Designing a helical minibinder for an Actinoplanes SWIM zinc finger protein

A surface of small nonpolar side chains, charged groups and exposed backbone poses a chemical problem. A binder must cover the greasy parts while finding a partner for each polar group it takes away from water. The target here, a SWIM zinc finger protein from Actinoplanes (possibly one domain of it), offered such a surface, and the binder was a helical miniprotein of 66 residues. Every structure and outcome described here came from a model's prediction, and none from an experiment.

Target sequence: MAVLIDVAAFRGSVPAEITEAAERLLDLGDVADPEPVGGGARAVVTDGASRFEPWVGVVDRAFTGDCDCPADPGDDGLCVHAVAVALAAFEDGIRFAAAGIPHGEDTTEPGRADLRRAAEALDPRELTGLVIEQALRDPLFAARLLDAGAERSGD

Starting binder: SRRRALSYMSIILHLEDQIEELEASGDDEELLREAEEFLEDNQEKLDEAIEKDPEIREMWEAKRAA

Modelled complex:
């Protein structure tokens, strides 16, 4: 299990003017399909006539972006495109893993694609059983499960 | 840089809150230890940044006061 970082910590690390510009990209629908990748997130960002695919996450104890745009600051912060990806990812429930343990142990965690592949390989009855076991262990998950079930049934 | 220092600061504040929650719950001692170690590392990075640019200390004091 890895230390996970939430949107409040992220917003506190970014100057307001950059956040405002990123939110305008989100409002225009210019950030598509954030996916969890490498403990952070990646998405396609359209900015005018240009198209970028930034990654954002935590590297060496700080929020870091990797974007091919001309304004990418590298290790010196986050470009507007990386910020937009982070905000979109948090809205989708993606959380950033803190990178590494300080004394060198790597913890590999499964990504969204690994989990999807495993779940799709299971028989529906086996999958239902796993979901029930988790819900009995975790009341917040149970509440989410019950809410989702009620929405499907129309109640 | 000052932008990286903002990340150190925000992550420190987040980890402090998370550690308080983990201590109160007592549910996951390994996660608590990992959070404490990550907090310590972030504080070291922030201290190094402050030494290079004293204005970062003012930024940190303002952020903690908010």
């Amino acid at each position: 299990m890895a230390v996970l970082i939430d949107v409040a910590a992220f917003r506190g690390s970014v100057p307001a003017e950059i956040t405002e510009a990123a939110e305008r990209l989100l409002d225009l629908g210019d950030v598509a399909d954030p996916e969890p990748v490498g403990g952070g997130a990646r998405a396609v960002v359209t900015d005018g006539a240009s198209r970028f695919e930034p990654w954002v996450g935590v590297v060496d104890r700080a929020f870091t972006g990797d974007c091919d745009c001309p304004a990418d600051p590298g290790d010196d912060g986050l470009c507007v495109h990386a910020v937009a990806v982070a905000l979109a990812a948090f809205e989708d429930g993606i959380r950033f893993a803190a990178a590494g343990i300080p004394h060198g142990e790597d913890t590999t965690e499964p990504g969204r694609a690994d989990l999807r592949r495993a779940a799709e390989a299971l028989d529906p009855r086996e999958l239902t059983g796993l979901v029930i076991e988790q819900a009995l262990r975790d009341p917040l998950f149970a509440a989410r499960l019950l809410d989702a079930g009620a929405e499907r049934s129309g109640d | 840089s000052r932008r990286r220092a903002l990340s150190y600061m925000s992550i420190i504040l987040h980890l402090e809150d998370q550690i308080e929650e983990l201590e109160a719950s007592g549910d996951d001692e390994e996660l608590l230890r990992e959070a404490e170690e990550f907090l310590e590392d972030n504080q070291e990075k922030l201290d190094e940044a402050i030494e290079k640019d004293p204005e970062i200390r003012e930024m940190w004091e303002a952020k903690r006061a908010a």

Each design carried one or more swaps in the binder and was compared with the parent sequence, meaning the best found up to that point.

The first design combined p.Tyr8Trp in the first helix with p.Ala35Leu in the second. Neither old residue had reliable contacts, because the starting binder could not be placed confidently on the target. Predicted binding was reduced. The placement stayed uncertain, so no contacts could explain why the bulkier pair did worse.

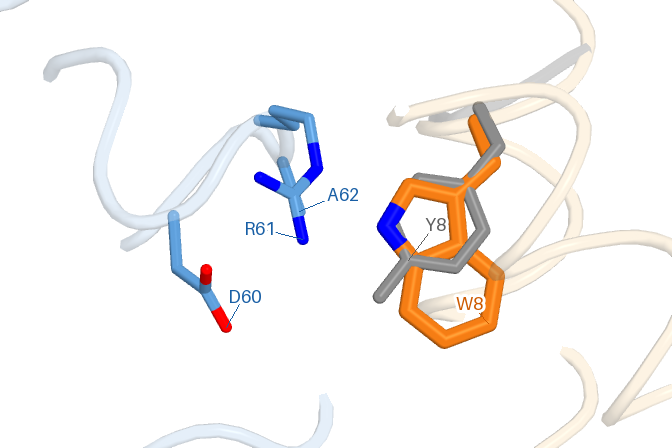
The swap p.Tyr8Trp near target Asp60, Arg61 and Ala62, with the old side chain gray, the new one orange and target residues blue. The close-ups each come from a single predicted structure, whose polar contacts are dashed; the discussion ignores those that don't recur across predictions.

The second design made p.His14Phe in the first helix and p.Asp41Glu and p.Asn42Asp in the second, again at positions without established contacts. Predicted binding was greatly improved, and this became the parent sequence. Binder Phe14 now lay against target Val3, Leu4, Ile5, Asp6 and Ala9, while Glu41 packed against target Arg61 and Asp42 formed a salt bridge with it. An aromatic ring on a mostly nonpolar patch and acids beside an arginine both made chemical sense, though the credit could not be divided.

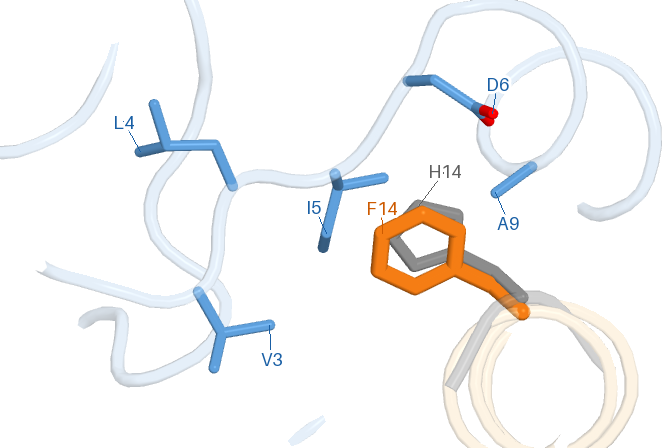
The swap p.His14Phe beside target Val3, Leu4, Ile5, Asp6 and Ala9.

The third design brought together p.Ser7Gly, p.Leu31Val and p.Asp42Glu. In the first helix, Ser7 had touched target Ala62 and hydrogen-bonded to the backbone of Phe63. In the second, Leu31 had rested on target Ala2 and Val3, and Asp42 had paired with Arg61. Predicted binding was sharply reduced, and no reliable pose remained. A missing hydroxyl, a shorter hydrophobe or a displaced charge could each have been responsible.

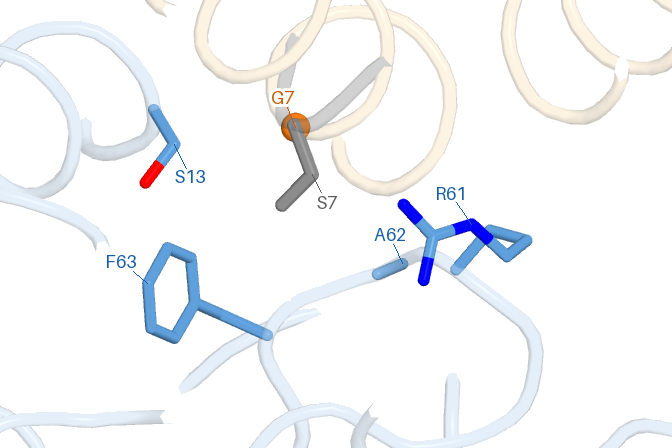
The swap p.Ser7Gly, laid onto the parent's pose, with target Ser13, Arg61, Ala62 and Phe63.

The fourth design carried p.Arg4Val, p.Phe14Met and p.Phe38Glu. Arg4, in the first helix, had hydrogen-bonded to the backbone of target Val59, Asp60 and Asp75, formed a salt bridge with Asp60 and touched Ala62. Phe14 had covered the target's Val3 patch, and Phe38, in the second helix, had met target Arg61, Ala98 and Ala99. The swaps greatly reduced predicted binding and left the placement uncertain. Valine could replace none of arginine's side-chain hydrogen bonds, a plausible cause, although both rings had gone too.

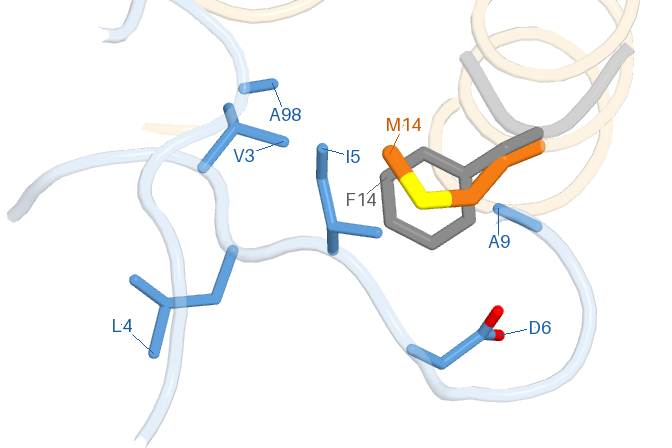
The swap p.Phe14Met with target Val3 through Asp6, Ala9 and Ala98.

In the fifth design, p.Ser7His came with p.Glu41Gln and p.Lys63Leu. Ser7 had bonded to the backbone of target Phe63, Glu41 had lain against target Arg61, and Lys63, in the third helix, had bonded to the backbone of target Gly12. Predicted binding was heavily reduced. No pose could be trusted, but histidine may have been too large for the serine's place, and leucine had no amine to offer the target backbone.

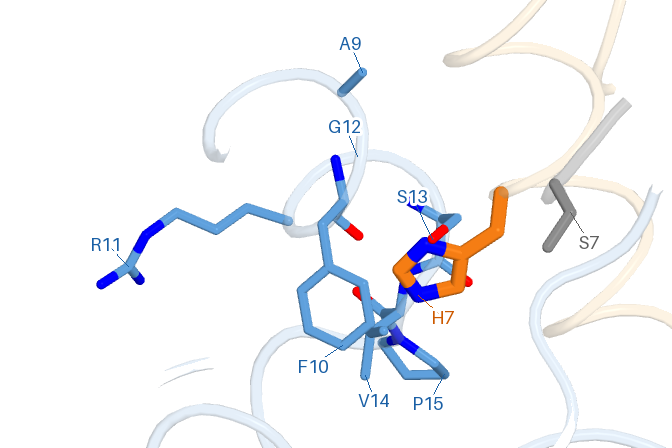
The swap p.Ser7His, laid onto the parent's pose, near target Ala9 through Pro15.

The sixth design altered the second helix with p.Glu41Val and p.Lys45Arg. Both old residues had touched target Arg61, and Lys45 had also formed a salt bridge with target Asp60. The pair reduced predicted binding. Val41 still touched Arg61, and Arg45 kept the salt bridge and added a hydrogen bond to Asp60's backbone, but it no longer packed on Arg61, and binder Phe38 lost contact with target Ala98. Removing a negative charge beside the target's arginine may have outweighed the new bond.

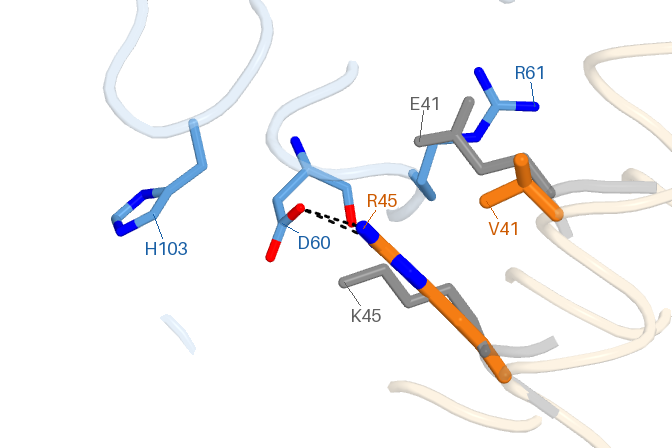
The swaps p.Lys45Arg and p.Glu41Val with target Asp60, Arg61 and His103.

The seventh design made only p.Ser7Thr, at the serine that had touched target Ala62 and bonded to the backbone of Phe63. Predicted binding was drastically reduced, and the binder lost its defined position. Threonine kept the hydroxyl and added just a methyl group, so the result suggested a tight site with little room for branching. Threonine's poorer fit to helices may also have mattered.

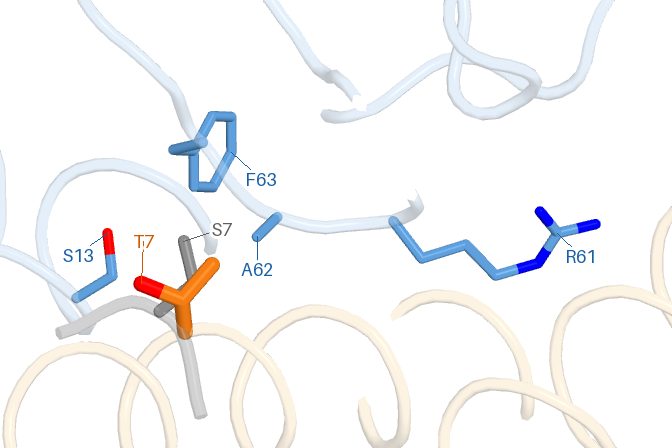
The swap p.Ser7Thr with target Ser13, Arg61, Ala62 and Phe63.

The eighth design paired p.Arg3Asn, near the start of the first helix, with p.Lys45Ala. Arg3 had rested on target Pro15 and Gly77, and Lys45 had engaged target Asp60 and Arg61. Predicted binding was improved, and both swaps entered the parent sequence. Asn3 hydrogen-bonded to the backbone of target Asp76, Ala45 made no lasting contact, and binder Glu41 went from packing on Arg61 to forming a salt bridge with it. The lysine's salt bridge was thus dispensable here. Removing its positive charge perhaps freed Glu41 to pair with the target, though the asparagine might equally have supplied the gain.

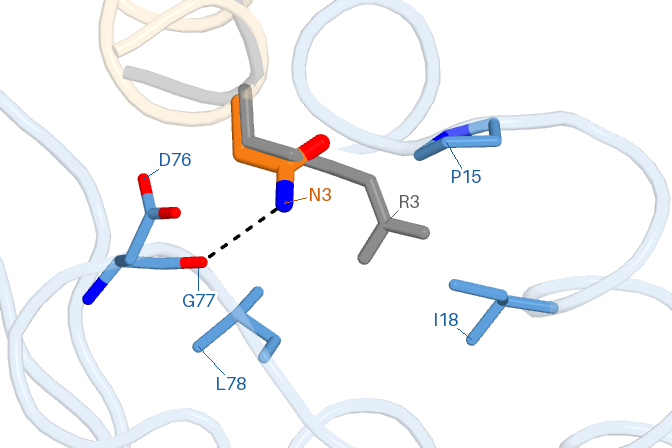
The swap p.Arg3Asn with target Pro15, Ile18, Asp76, Gly77 and Leu78.

The ninth design introduced p.Glu37Arg and p.Glu51Ala in the second helix, where neither glutamate had touched the target consistently. Predicted binding was reduced. The new residues made no lasting contacts either, so the interface offered no explanation. A shift in overall charge or helix stability was possible.

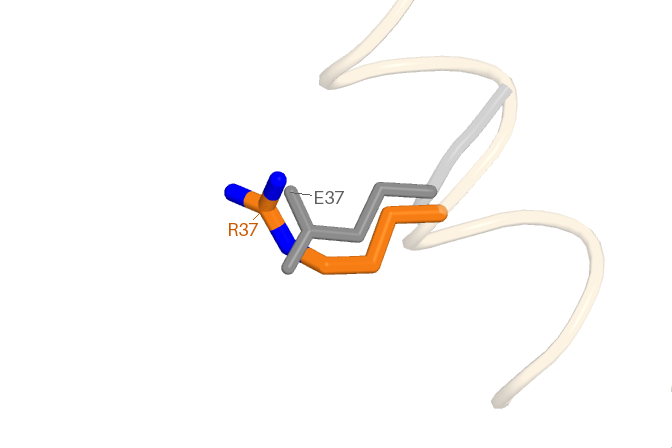
The swap p.Glu37Arg, with no target residue close enough to be drawn.

The tenth design replaced two leucines through p.Leu6Asn and p.Leu31Trp. Leu6, in the first helix, had lain on target Ser13 and Pro15, and Leu31 on target Met1, Ala2 and Val3. A large reduction in predicted binding followed, with no dependable pose. Asparagine probably covered the proline poorly, and tryptophan may have been the wrong shape for the target's amino terminus.

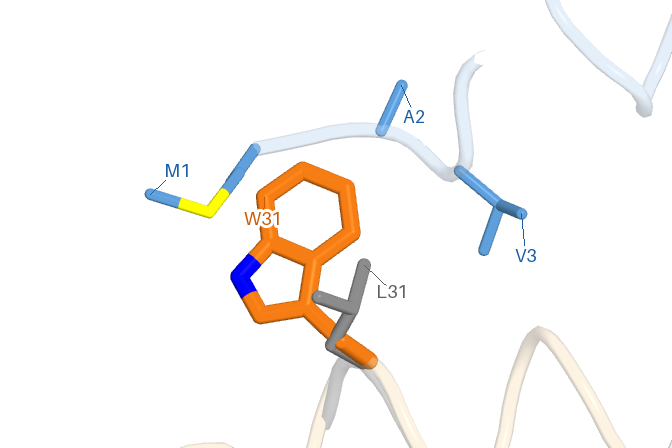
The swap p.Leu31Trp, laid onto the parent's pose, beside target Met1, Ala2 and Val3.

The eleventh design changed two first-helix serines with p.Ser7Asn and p.Ser10Gly. Ser7 had bonded to the backbone of target Phe63, while Ser10 had bonded to that of target Ala9 and touched Gly12 and Ser13. Predicted binding was much reduced, and the placement became uncertain. Asparagine may have crowded the space that serine fitted, while glycine removed a hydroxyl and probably loosened the helix.

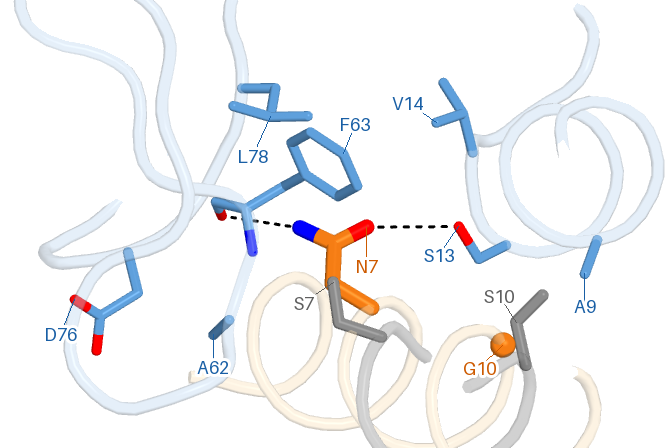
The swaps p.Ser7Asn and p.Ser10Gly, with target residues including Ala9, Ser13, Ala62 and Phe63.

The twelfth design joined p.Phe14Asp to p.Leu31Ala. The old side chains had together covered the target's amino-terminal stretch, from Met1 to Asp6, along with Ala9. This combination severely reduced predicted binding, and the model could no longer settle on a pose. Much nonpolar surface had been removed, and a carboxylate facing greasy residues and target Asp6 was likely unfavorable.

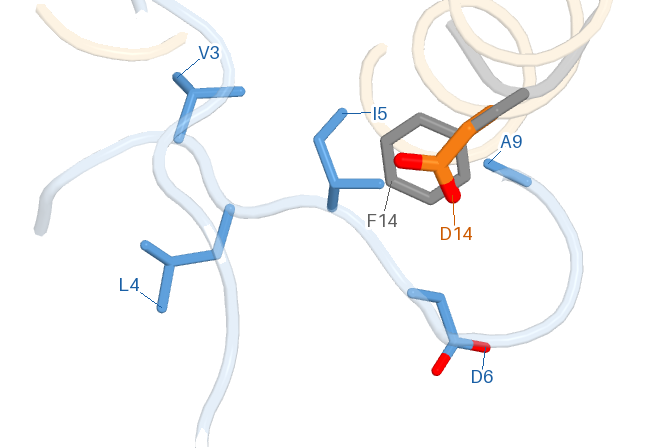
The swap p.Phe14Asp with target Val3, Leu4, Ile5, Asp6 and Ala9.

The thirteenth design made p.Arg4His alone. In this parent sequence, Arg4 had its backbone bonds to target Val59, Asp60 and Asp75, its salt bridge with Asp60, its contact with Ala62 and a hydrogen bond to Thr64. Predicted binding was strongly reduced, with no credible placement. Histidine, shorter and mostly neutral, presumably could not span the oxygens that arginine's guanidinium group had reached.

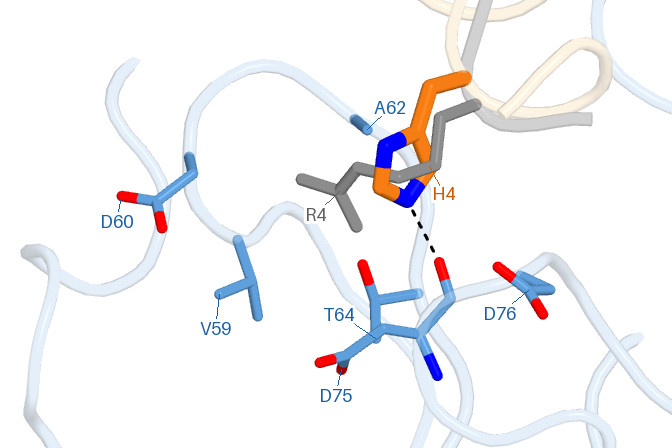
The swap p.Arg4His with target Val59, Asp60, Ala62, Thr64, Asp75 and Asp76.

The fourteenth design made p.Arg4Thr, replacing the same arginine that had linked the target's Asp60 and Asp75 regions. Here too predicted binding was greatly reduced and the pose was lost. Taken with histidine and valine, threonine suggested that the position needed length, positive charge and multiple hydrogen-bond donors, beyond polarity alone.

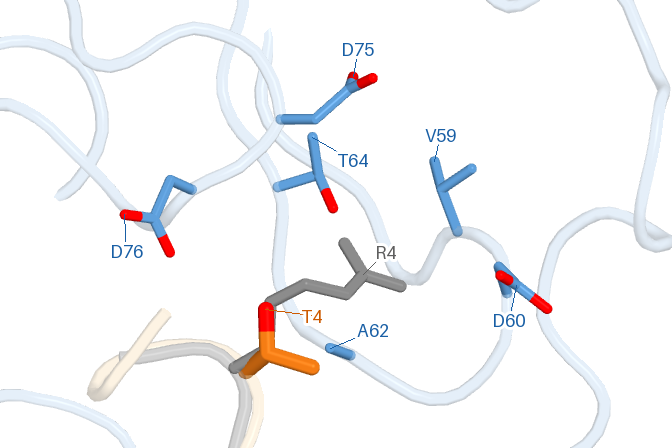
The swap p.Arg4Thr, laid onto the parent's pose, with target Val59, Asp60, Ala62, Thr64, Asp75 and Asp76.

The fifteenth design used p.Ser1Ala and p.Asp42Pro. Ser1, at the binder's tip, had hydrogen-bonded to target Asp76, and Asp42 had packed against target Arg61 and formed a salt bridge with it. Predicted binding was reduced by a wide margin, leaving no reliable pose. Both swaps removed polar partners, and proline, lacking a backbone NH, may also have disrupted the second helix.

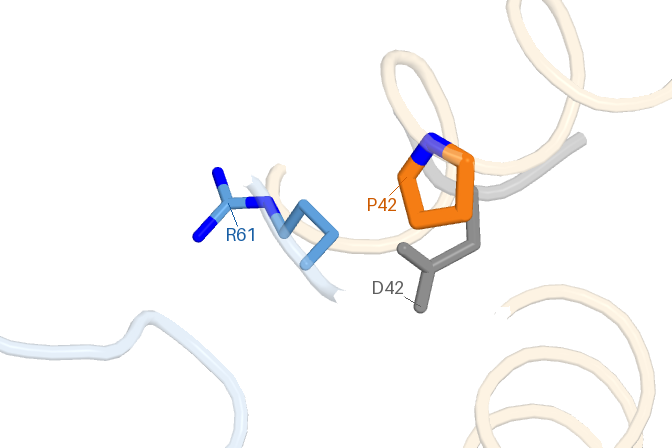
The swap p.Asp42Pro beside target Arg61.

The sixteenth design combined p.Ser1Leu and p.Ser7Thr, at the serines that had bonded to target Asp76 and the backbone of target Phe63, respectively. Predicted binding was steeply reduced, and the placement was unresolved. Threonine had done as much by itself in an earlier parent sequence, so little could be inferred about the leucine.

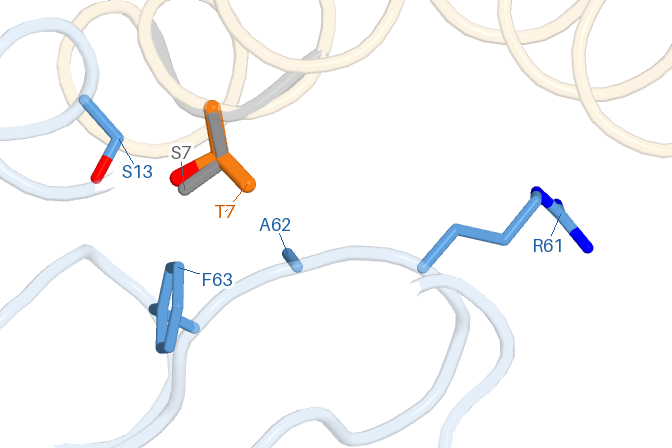
The swap p.Ser7Thr with target Ser13, Arg61, Ala62 and Phe63.

The seventeenth design contained p.Ser7Ala and p.Phe14Ile. Ser7 had met target Ala62 and Phe63, and Phe14 had spread over target Val3 through Asp6 and Ala9. The result was greatly reduced predicted binding, without a trustworthy pose. Alanine was small but had no hydroxyl, and isoleucine was nonpolar but lacked a broad, flat face. Either shortfall might have sufficed.

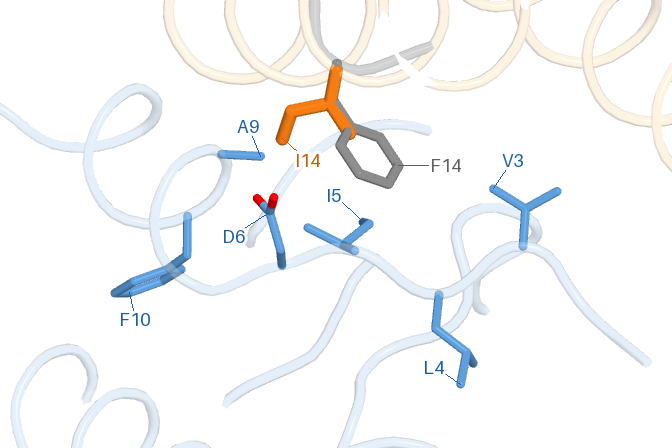
The swap p.Phe14Ile, laid onto the parent's pose, with target Val3 through Asp6, Ala9 and Phe10.

The eighteenth design made p.Ile11Met in the first helix and p.Glu30Leu and p.Glu37Arg in the second. Ile11 had touched target Ile5, while the glutamates had no steady partners on the target. Predicted binding was reduced. Met11 still touched Ile5 and the other new residues stayed out of contact, but binder Arg4 lost its bond to target Val59 and binder Tyr8 left target Ala62. Methionine may have shifted the first helix, although p.Glu37Arg had also featured in an earlier decline.

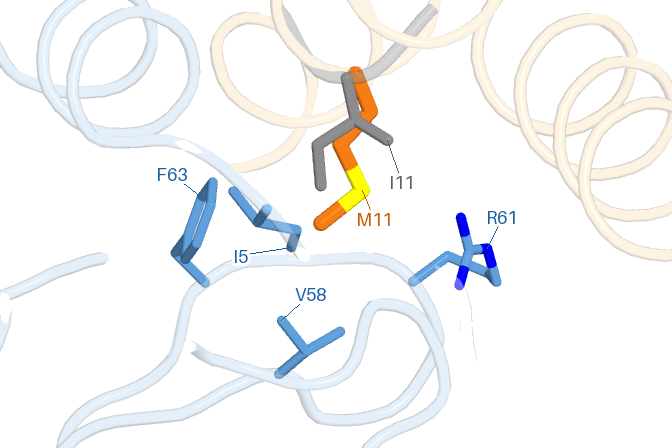
The swap p.Ile11Met with target Ile5, Val58, Arg61 and Phe63.

The nineteenth design made p.Phe38Asn alone, replacing a ring that had rested on target Ala98 and Ala99. Predicted binding was improved, and the swap was kept. Asn38 still touched Ala98 and added hydrogen bonds to target Arg61 and the backbone of Ala99. Meanwhile binder Glu41 returned from a salt bridge to packing against Arg61, and binder Leu31 lost contact with target Ala2. A compact, neutral amide seemed to satisfy polar groups that the ring could only sit beside. Glutamate here had accompanied a large loss, but among other swaps that obscured its own effect.

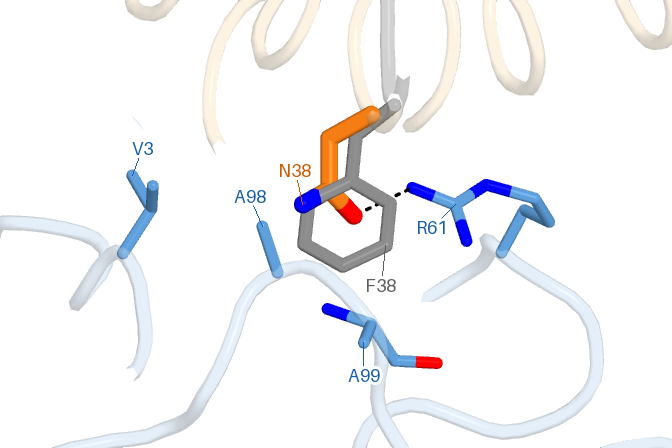
The swap p.Phe38Asn with target Val3, Arg61, Ala98 and Ala99.

That design was the best overall, with a confidently modelled interface and greatly improved predicted binding relative to the start. It carried p.Arg3Asn, p.His14Phe, p.Phe38Asn, p.Asp41Glu, p.Asn42Asp and p.Lys45Ala.

Final binder: SRNRALSYMSIILFLEDQIEELEASGDDEELLREAEENLEEDQEALDEAIEKDPEIREMWEAKRAA

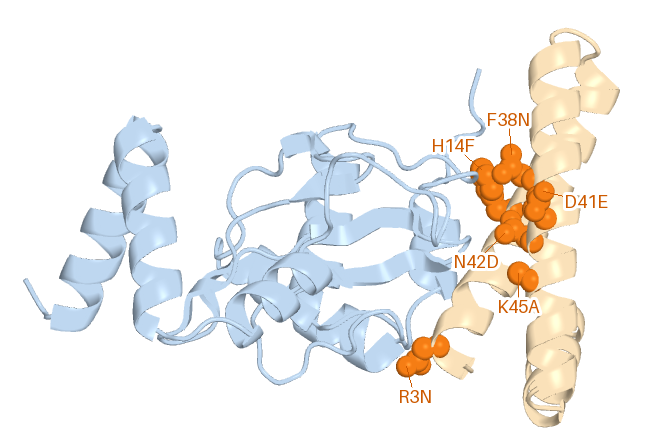
The whole final complex, with the target pale blue, the binder pale orange and the side chains that differ from the start as orange spheres.

The predictions favored a first helix that read the target's backbone precisely. The clearest needs, each supported by single swaps, were a long, charged donor at binder Arg4, reaching target Val59, Asp60, Thr64 and Asp75, and a small, unbranched hydroxyl at binder Ser7, reaching target Phe63. Binder Ser1, Asn3, Ser10 and Lys63 added hydrogen bonds around them.

The models also favored nonpolar cover for the target's amino-terminal stretch, with an aromatic ring at binder position 14, supported by Ile11, Leu15 and Leu31, and with Leu6 on target Pro15. Evidence for these came from contacts and combined swaps, so it was less direct. Around target Arg61, the preferred binder residues were a neutral amide at 38 and acids at 41 and 42, while position 45 needed no contact.

What the predictions disfavored was shortening Arg4, altering Ser7 even by a methyl group, and combinations that removed the Phe14 ring, resized Leu31, put proline in the second helix or stripped acids from it, even where those acids did not touch the target.